# Mutational analysis of a nanobody designed against a DUF3846 domain-containing protein

Target, a DUF3846 domain-containing protein: MAEIIKTDGTRQPVQPANGTDFKLEEMQAIVGGDIELVFLNDTEIMVVNEEGKVHGLKHNPTATRIFKENHPSLSDYIVGDVLVCKEEQIK

Starting nanobody (VHH), numbered sequentially along the chain: DVQLVESGGGLVQPGGSLRLSCAASGDRVHLLVYGWYRQAPGKQRELVATITFLGTAKYADSVKGRFTISRDNAKNTVYLQMNSLRPEDTAVYYCNAIRRLGLEDYYDYWGQGTLVTVSS

Predicted complex (target, then binder):
């Protein structure tokens, strides 16, 4: 199950429009710009705004918690609305 | 894990062409961002070109119009087409792949390099 995780903490279930994989335009609309892929684990990807920190997007505490659970030794944090999905849903 | 194997280097006359290949194998290599770097003797390694998983390419100013990076996701191979070669293009060329773990954290992977010599 893919989810949009917003900076306000809401987790919104989402499906690809074609039923199988998210297209570039869908991912860009979610994150509000050009995308970057963050590898969470063996099966899940977090799609983020490539320039989110440069553009001053708001901190995303829920996405940061998910990121830290997967990468507990890293000190990074996540900003902006993001998409969490399985790797096979990105082609 | 990720392995990168470069090929296609060699000796070529000025004005000539070469195509470098970087064969990638390992976990989810079709989602990685790739780049070509080069290092001439006595110089620092410099970026030549990058290509995103979506196929968007960027180039160093010194190679724009002469070099083209491309990728073939069916073969998990990245190419660097080098045209109009000059003696200053002589270097060891390295393939690089980046797996992002965060906005500022990543693993990078490097091949062993392939030598390109441009000489009369």
């Amino acid at each position: 199950m893919a989810e949009i995780i917003k900076t306000d903490g809401t987790r919104q279930p989402v499906q690809p429009a074609n039923g199988t994989d998210f297209k570039l335009e869908e991912m860009q609309a979610i994150v509000g710009g050009d995308i970057e892929l963050v590898f969470l684990n063996d099966t899940e990807i977090m799609v983020v705004n490539e320039e989110g920190k440069v553009h001053g997007l708001k901190h995303n505490p829920t996405a940061t918690r998910i990121f830290k659970e997967n990468h507990p030794s890293l000190s990074d944090y996540i900003v902006g609305d993001v998409l969490v999905c399985k790797e096979e849903q990105i082609k | 894990d990720v392995q990168l194997v470069e090929s296609g280097g060699g000796l070529v006359q000025p004005g000539g062409s070469l195509r470098l290949s970087c064969a990638a194998s390992g976990d989810r290599v079709h989602l990685l961002v790739y780049g070509w770097y080069r290092q001439a003797p006595g110089k620092q390694r410099e970026l030549v070109a990058t290509i995103t998983f979506l196929g968007t390419a960027k180039y160093a100013d010194s190679v724009k119009g002469r070099f083209t990076i491309s990728r073939d996701n069916a073969k998990n191979t990245v190419y660097l087409q080098m045209n109009s070669l000059r003696p200053e293009d002589t270097a060891v060329y390295y393939c690089n792949a980046i797996r992002r773990l965060g906005l500022e954290d990543y693993y990078d992977y490097w091949g062993q390099g392939t030598l390109v010599t441009v000489s009369s």

None of these nanobodies has been made or assayed, so every structure and every effect on binding is a prediction.

1. The first candidate, L31F, scores below the starting design, which remains the parent. In the parent, Leu31 of CDR1 lies against the target's Leu37 and Phe39. Phenylalanine is also hydrophobic, but the candidate has no reliably placed complex, so its new contacts are unknown. The larger, rigid ring may fit this surface less well than leucine.

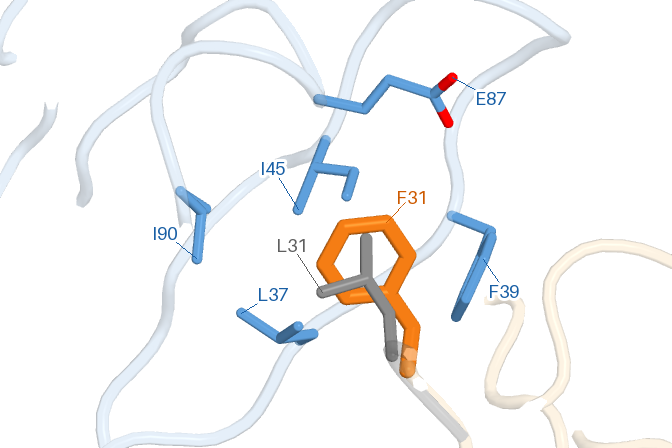
L31F near target Leu37, Phe39 and Ile45, with the old side chain in gray, the new one in orange and target residues in blue. Only one of the repeated predictions is pictured each time, with dashes for its possible hydrogen bonds; the text goes by what most predictions agree on, which may be fewer bonds.

2. With E104R in CDR3, the modelled interface deteriorates. Glu104 forms a salt bridge with target Lys53 and hydrogen-bonds through its backbone to target Asp76, whose negative charge lies close to its own. Arginine could relieve that repulsion, but would set a positive charge beside Lys53. Its binding mode is uncertain, and the result suggests that the salt bridge matters more than the repulsion.

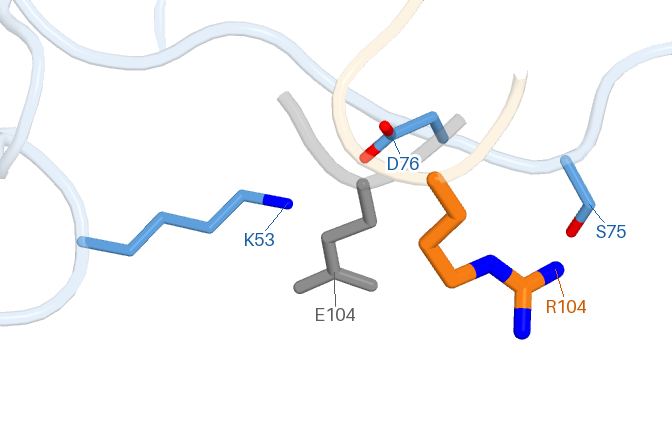
E104R beside target Lys53, Ser75 and Asp76.

3. F53P, in CDR2, improves the modelled interface. Phe53 rests on target Ile35 and Leu37, whereas the smaller proline keeps only Leu37. Gains appear elsewhere: binder Leu31 now reaches target Ile45 and Ile90, and binder Leu54 meets target Met27. Removing the bulky ring or restraining the loop may let these neighbours settle against the hydrophobic surface. This candidate becomes the parent.

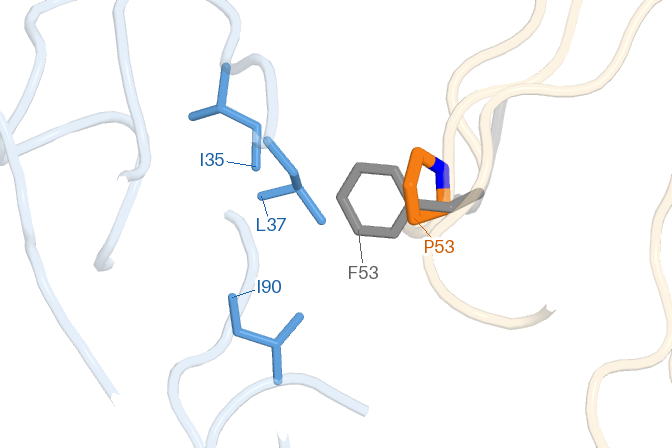
F53P with target Ile35, Leu37 and Ile90.

4. The candidate carrying L32H scores far below the parent. Leu32, in CDR1, packs against target Phe39. Histidine can stack with aromatic rings in principle, but here the model finds no dependable arrangement of the two proteins. A more polar side chain is probably a poor substitute for leucine on this nonpolar ring.

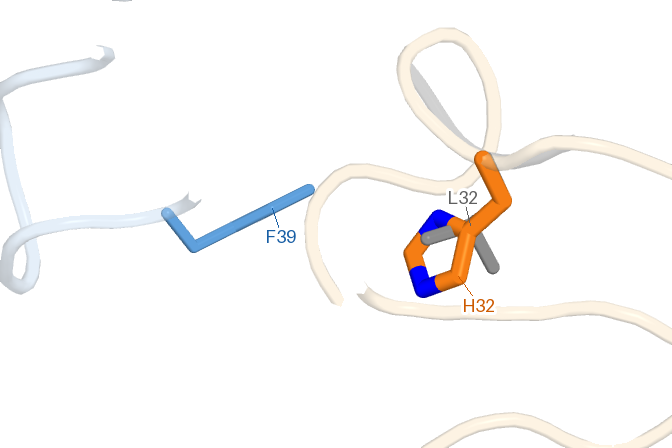
L32H next to target Phe39.

5. L54M leaves the modelled interface essentially unchanged. At this CDR2 position, methionine touches target Leu24 and Met27 just as leucine does. Both side chains are hydrophobic and similar in size, which plausibly makes them interchangeable here. The parent keeps Leu54.

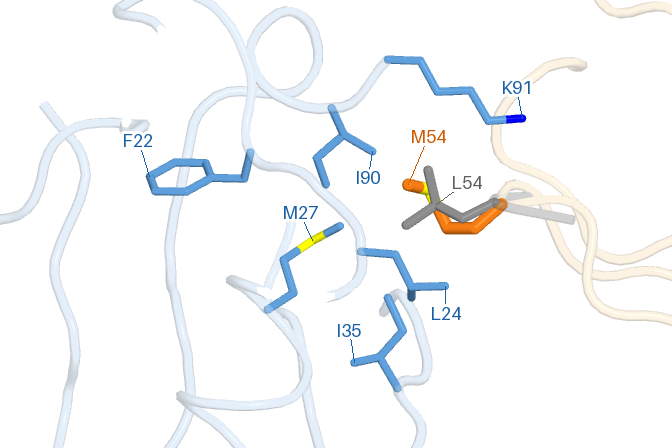
L54M among target Leu24, Met27, Ile35 and Ile90.

6. T56S, also in CDR2, scores about level with the parent and is not retained. Threonine only grazes target Leu24, and so does serine. The methyl group that distinguishes them appears to contribute little at the edge of the interface.

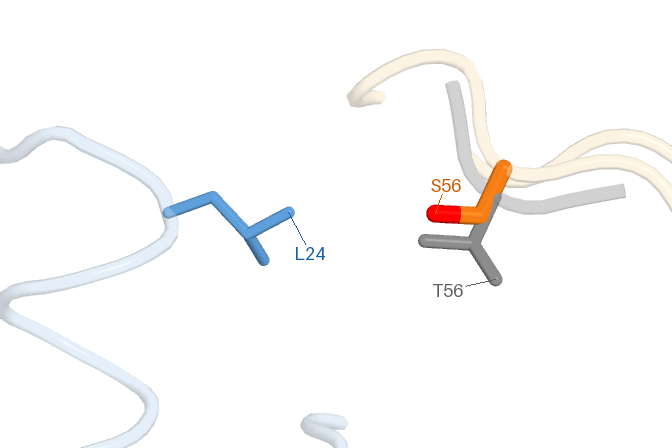
T56S near target Leu24.

7. Under L31I, the modelled interface deteriorates sharply. Binder Leu31 now sits among target Leu37, Phe39, Ile45 and Ile90, while the isoleucine candidate cannot be placed with confidence. Isoleucine has the same volume as leucine but branches closer to the backbone. Together with the phenylalanine result, this suggests that the site selects for shape as well as hydrophobicity.

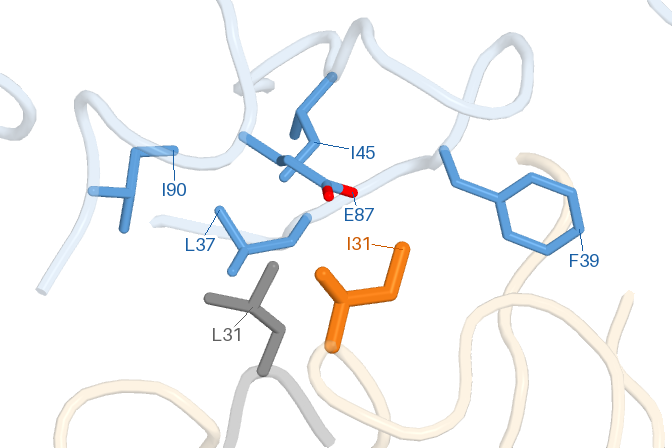
L31I with target Leu37, Phe39, Ile45 and Ile90.

8. R28F, in CDR1, falls far below the parent. Arg28 lies against target Phe39, Asp42 and Glu87 and hydrogen-bonds to the backbone of target Asn41 and Asp42. Phenylalanine keeps the packing but cannot form the hydrogen bonds, and it brings no positive charge to this acidic patch. CDR3 also loses contacts, between binder Leu103 and target Ile78 and in the packing of binder Glu104 on target Asp76. Arginine may therefore help to orient the whole nanobody.

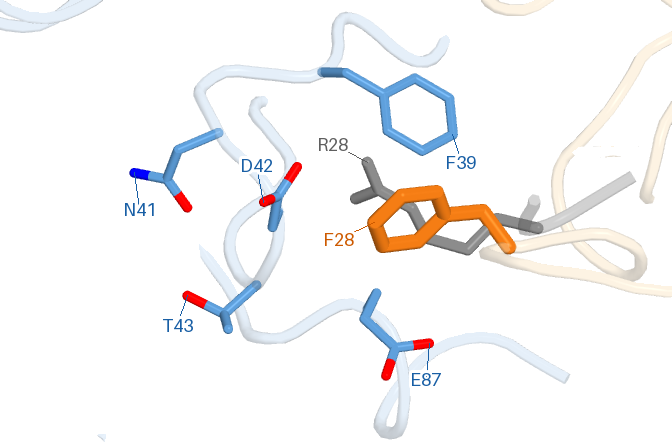
R28F beside target Phe39, Asn41, Asp42 and Glu87.

9. With V33P, the candidate scores above the parent. Neither valine nor proline at this CDR1 position makes a persistent contact with the target, although binder Arg100 in CDR3 gains packing against target Val38. The effect is presumably indirect, perhaps through proline stiffening the backbone next to Leu31 and Leu32. The new parent carries F53P+V33P.

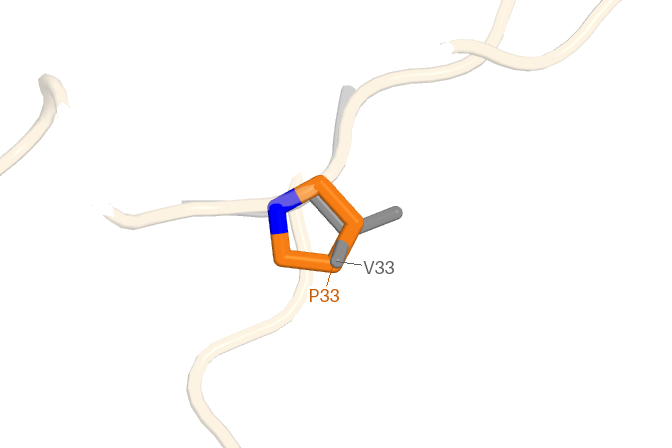
V33P, with no target residue close enough to be drawn.

10. L32E causes a large deterioration of the modelled interface. The contact between binder Leu32 and target Phe39 gives way to a complex too uncertain to interpret. Glutamate would bring a charged group, costly to strip of water, up to an aromatic ring. As with histidine, the likely problem is polarity where a nonpolar partner is preferred.

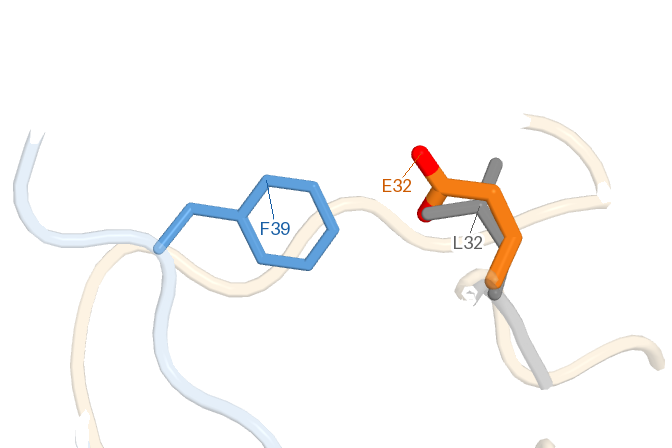
L32E next to target Phe39.

11. The CDR3 mutation L103D scores far below the parent. Leu103 nestles against target Val48, Lys53 and Ile78, and its backbone hydrogen-bonds to target Asp76. Aspartate might conceivably pair with Lys53, but no credible binding mode emerges. The short, charged side chain probably cannot replace leucine's packing and may be repelled by Asp76.

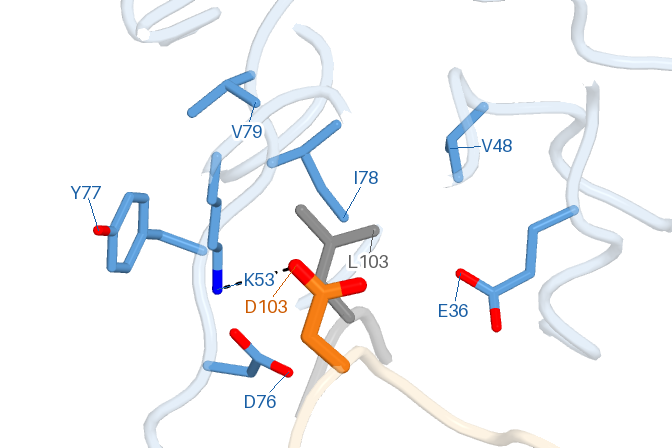
L103D among target Val48, Lys53, Asp76 and Ile78.

12. The modelled interface improves with D105F. Asp105, in CDR3, touches target Leu74 while holding its negative charge near target Asp76. Phenylalanine keeps the Leu74 contact and removes the like-charge pairing. Relief of repulsion and a broad nonpolar face for Leu74 could both contribute, and this mutation alone cannot separate them. The parent is now F53P+V33P+D105F.

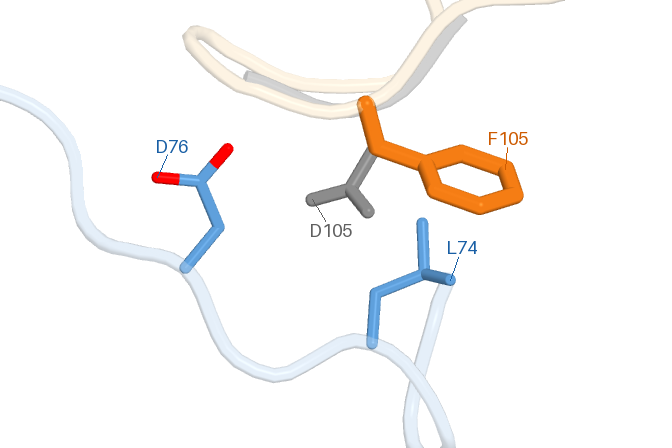
D105F with target Leu74 and Asp76.

13. R99D, in CDR3, puts the candidate far below the parent. Arg99 packs against target Phe39, a role that suits its long chain and flat, positively charged tip. With aspartate, the position of the nanobody becomes uncertain. The shorter side chain may fail to reach the ring, and its negative charge is a poor match for a largely acidic target.

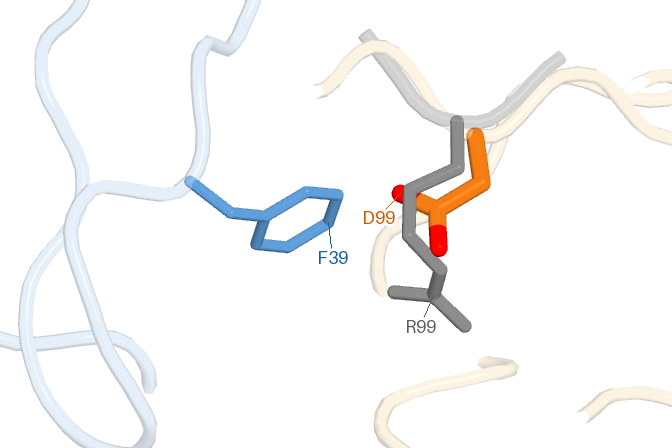
R99D near target Phe39.

14. L31Y makes the modelled interface deteriorate severely. In the current parent, Leu31 contacts target Glu87 as well as Leu37, Phe39, Ile45 and Ile90. The tyrosine candidate yields no trustworthy complex. Like phenylalanine, it is probably too bulky for this enclosed site, and it adds a hydroxyl group that would need a polar partner.

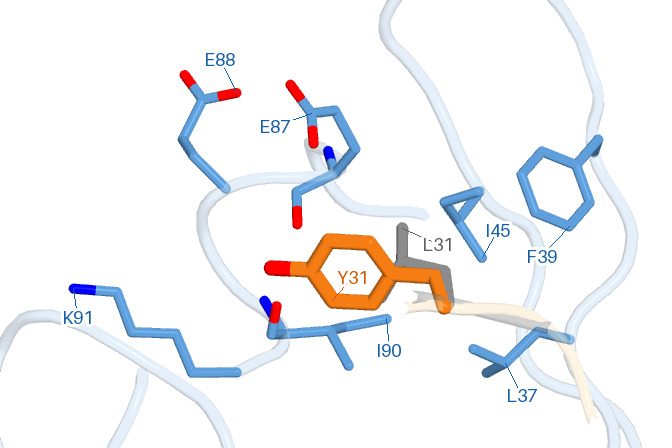
L31Y laid onto the parent's pose, with target Leu37, Phe39, Ile45, Glu87 and Ile90.

15. L54F makes no appreciable difference to the modelled interface. Phenylalanine keeps leucine's contacts with target Leu24 and Met27 and extends to Ile35, Leu37 and Ile90. At the same time, binder Pro53 loses target Leu37 and binder Leu31 loses target Glu87. The ring seems to gain contacts at its neighbours' expense, and Leu54 stays in the parent.

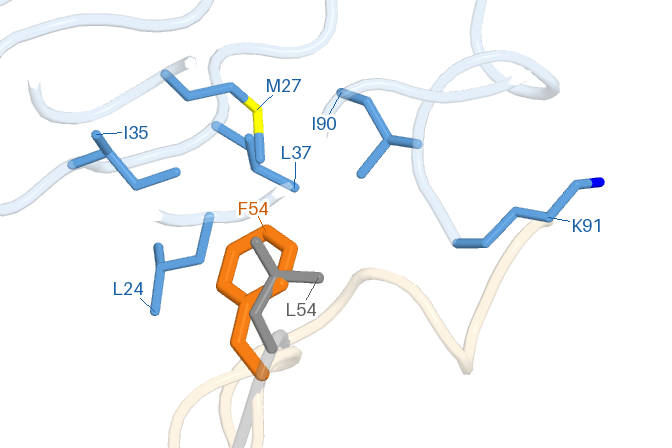
L54F among target Leu24, Met27, Ile35, Leu37 and Ile90.

16. With F105L, the candidate scores far below the parent. Binder Phe105 rests on target Leu74, whereas the leucine variant has no well-defined binding mode. Leucine is also uncharged, so removing aspartate's charge seems insufficient to explain the earlier gain, and the ring's size or shape probably matters. The contacts do not explain why aspartate supported a defined complex when leucine does not.

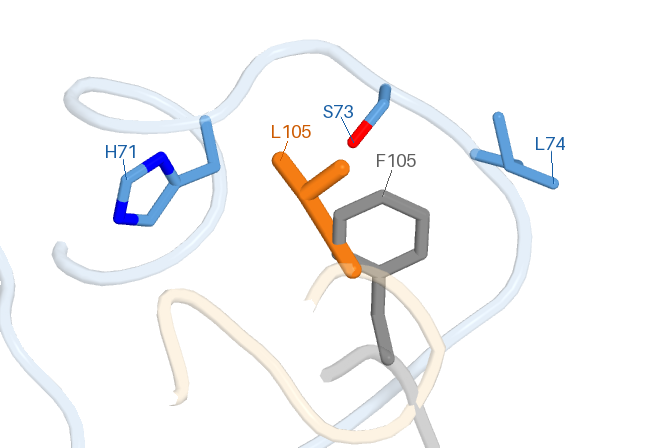
F105L beside target His71, Ser73 and Leu74.

17. A large deterioration follows G102E in CDR3. Gly102 only brushes target Val38, Phe67 and Asp76, and the glutamate candidate cannot be positioned reliably. Light contact need not mean spare room: glutamate could crowd these residues, repel Asp76 or disfavor a loop conformation that glycine allows.

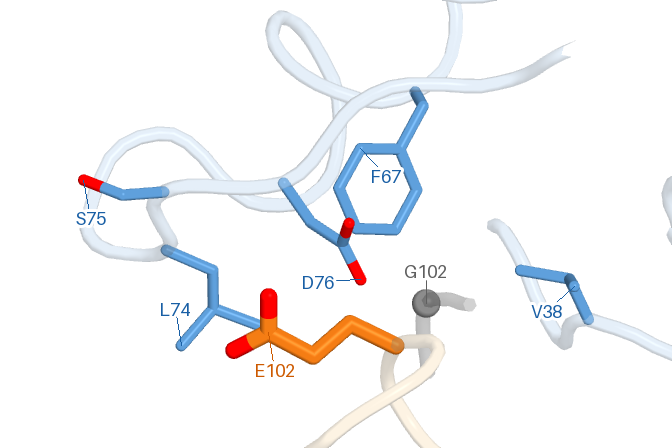
G102E near target Val38, Phe67 and Asp76.

18. L31D scores far below the parent. Leu31's contacts with target Leu37, Phe39, Ile45, Glu87 and Ile90 have no dependable counterpart in the candidate, whose placement is uncertain. Aspartate would put a negative charge in a mostly hydrophobic site beside Glu87. This fits the other substitutions here, which suggest a need for both leucine's shape and its nonpolar character.

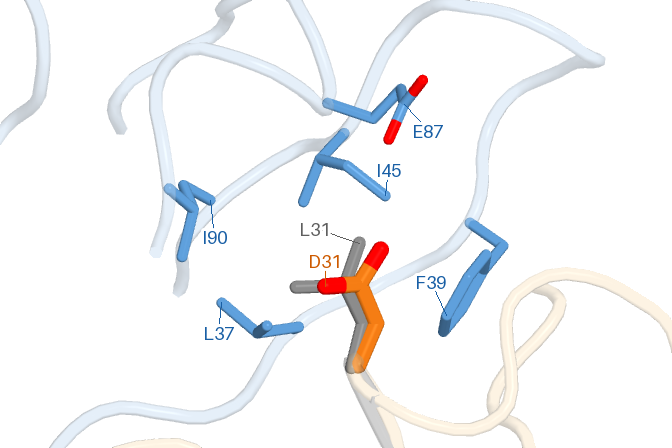
L31D laid onto the parent's pose, with target Leu37, Phe39, Ile45, Glu87 and Ile90.

The best design overall is F53P+V33P+D105F, which scores far above the starting nanobody and has a confidently predicted interface. It also shows a salt bridge between binder Lys58 and target Glu50, which cannot be assigned to any one mutation.

Final nanobody: DVQLVESGGGLVQPGGSLRLSCAASGDRVHLLPYGWYRQAPGKQRELVATITPLGTAKYADSVKGRFTISRDNAKNTVYLQMNSLRPEDTAVYYCNAIRRLGLEFYYDYWGQGTLVTVSS

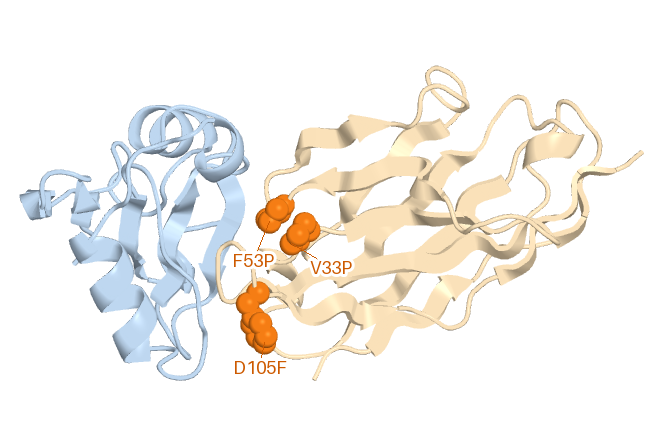
The whole final complex, with the target in pale blue, the nanobody in pale orange and the side chains changed by F53P+V33P+D105F as orange spheres.

Against this target, the predictions favor closely fitted nonpolar packing bordered by specific polar contacts. Target Phe39 is central, meeting binder Arg28, Leu31, Leu32 and Arg99, while its backbone hydrogen-bonds to that of binder Arg100. Leucine is preferred at binder positions 31 and 32, and at 103, where it meets target Val48 and Ile78. Target Leu74 is covered by binder Leu101 and Phe105, with phenylalanine the best residue tried at 105. Among the charged residues, binder Arg28 bonds to the backbone of target Asn41 and Asp42, and binder Glu104 pairs with target Lys53. Binder Arg100 pairs with target Glu36, although neither it nor Leu101 was varied.

The predictions also favor proline at binder positions 33 and 53, apparently for its effect on other residues, and glycine at 102. Position 54 accepts leucine, methionine or phenylalanine, and position 56 threonine or serine. They disfavor aromatic residues or isoleucine at 31, polar residues at 32, phenylalanine at 28, charge reversal at 104, leucine at 105, and acidic side chains at 31, 99, 102 and 103.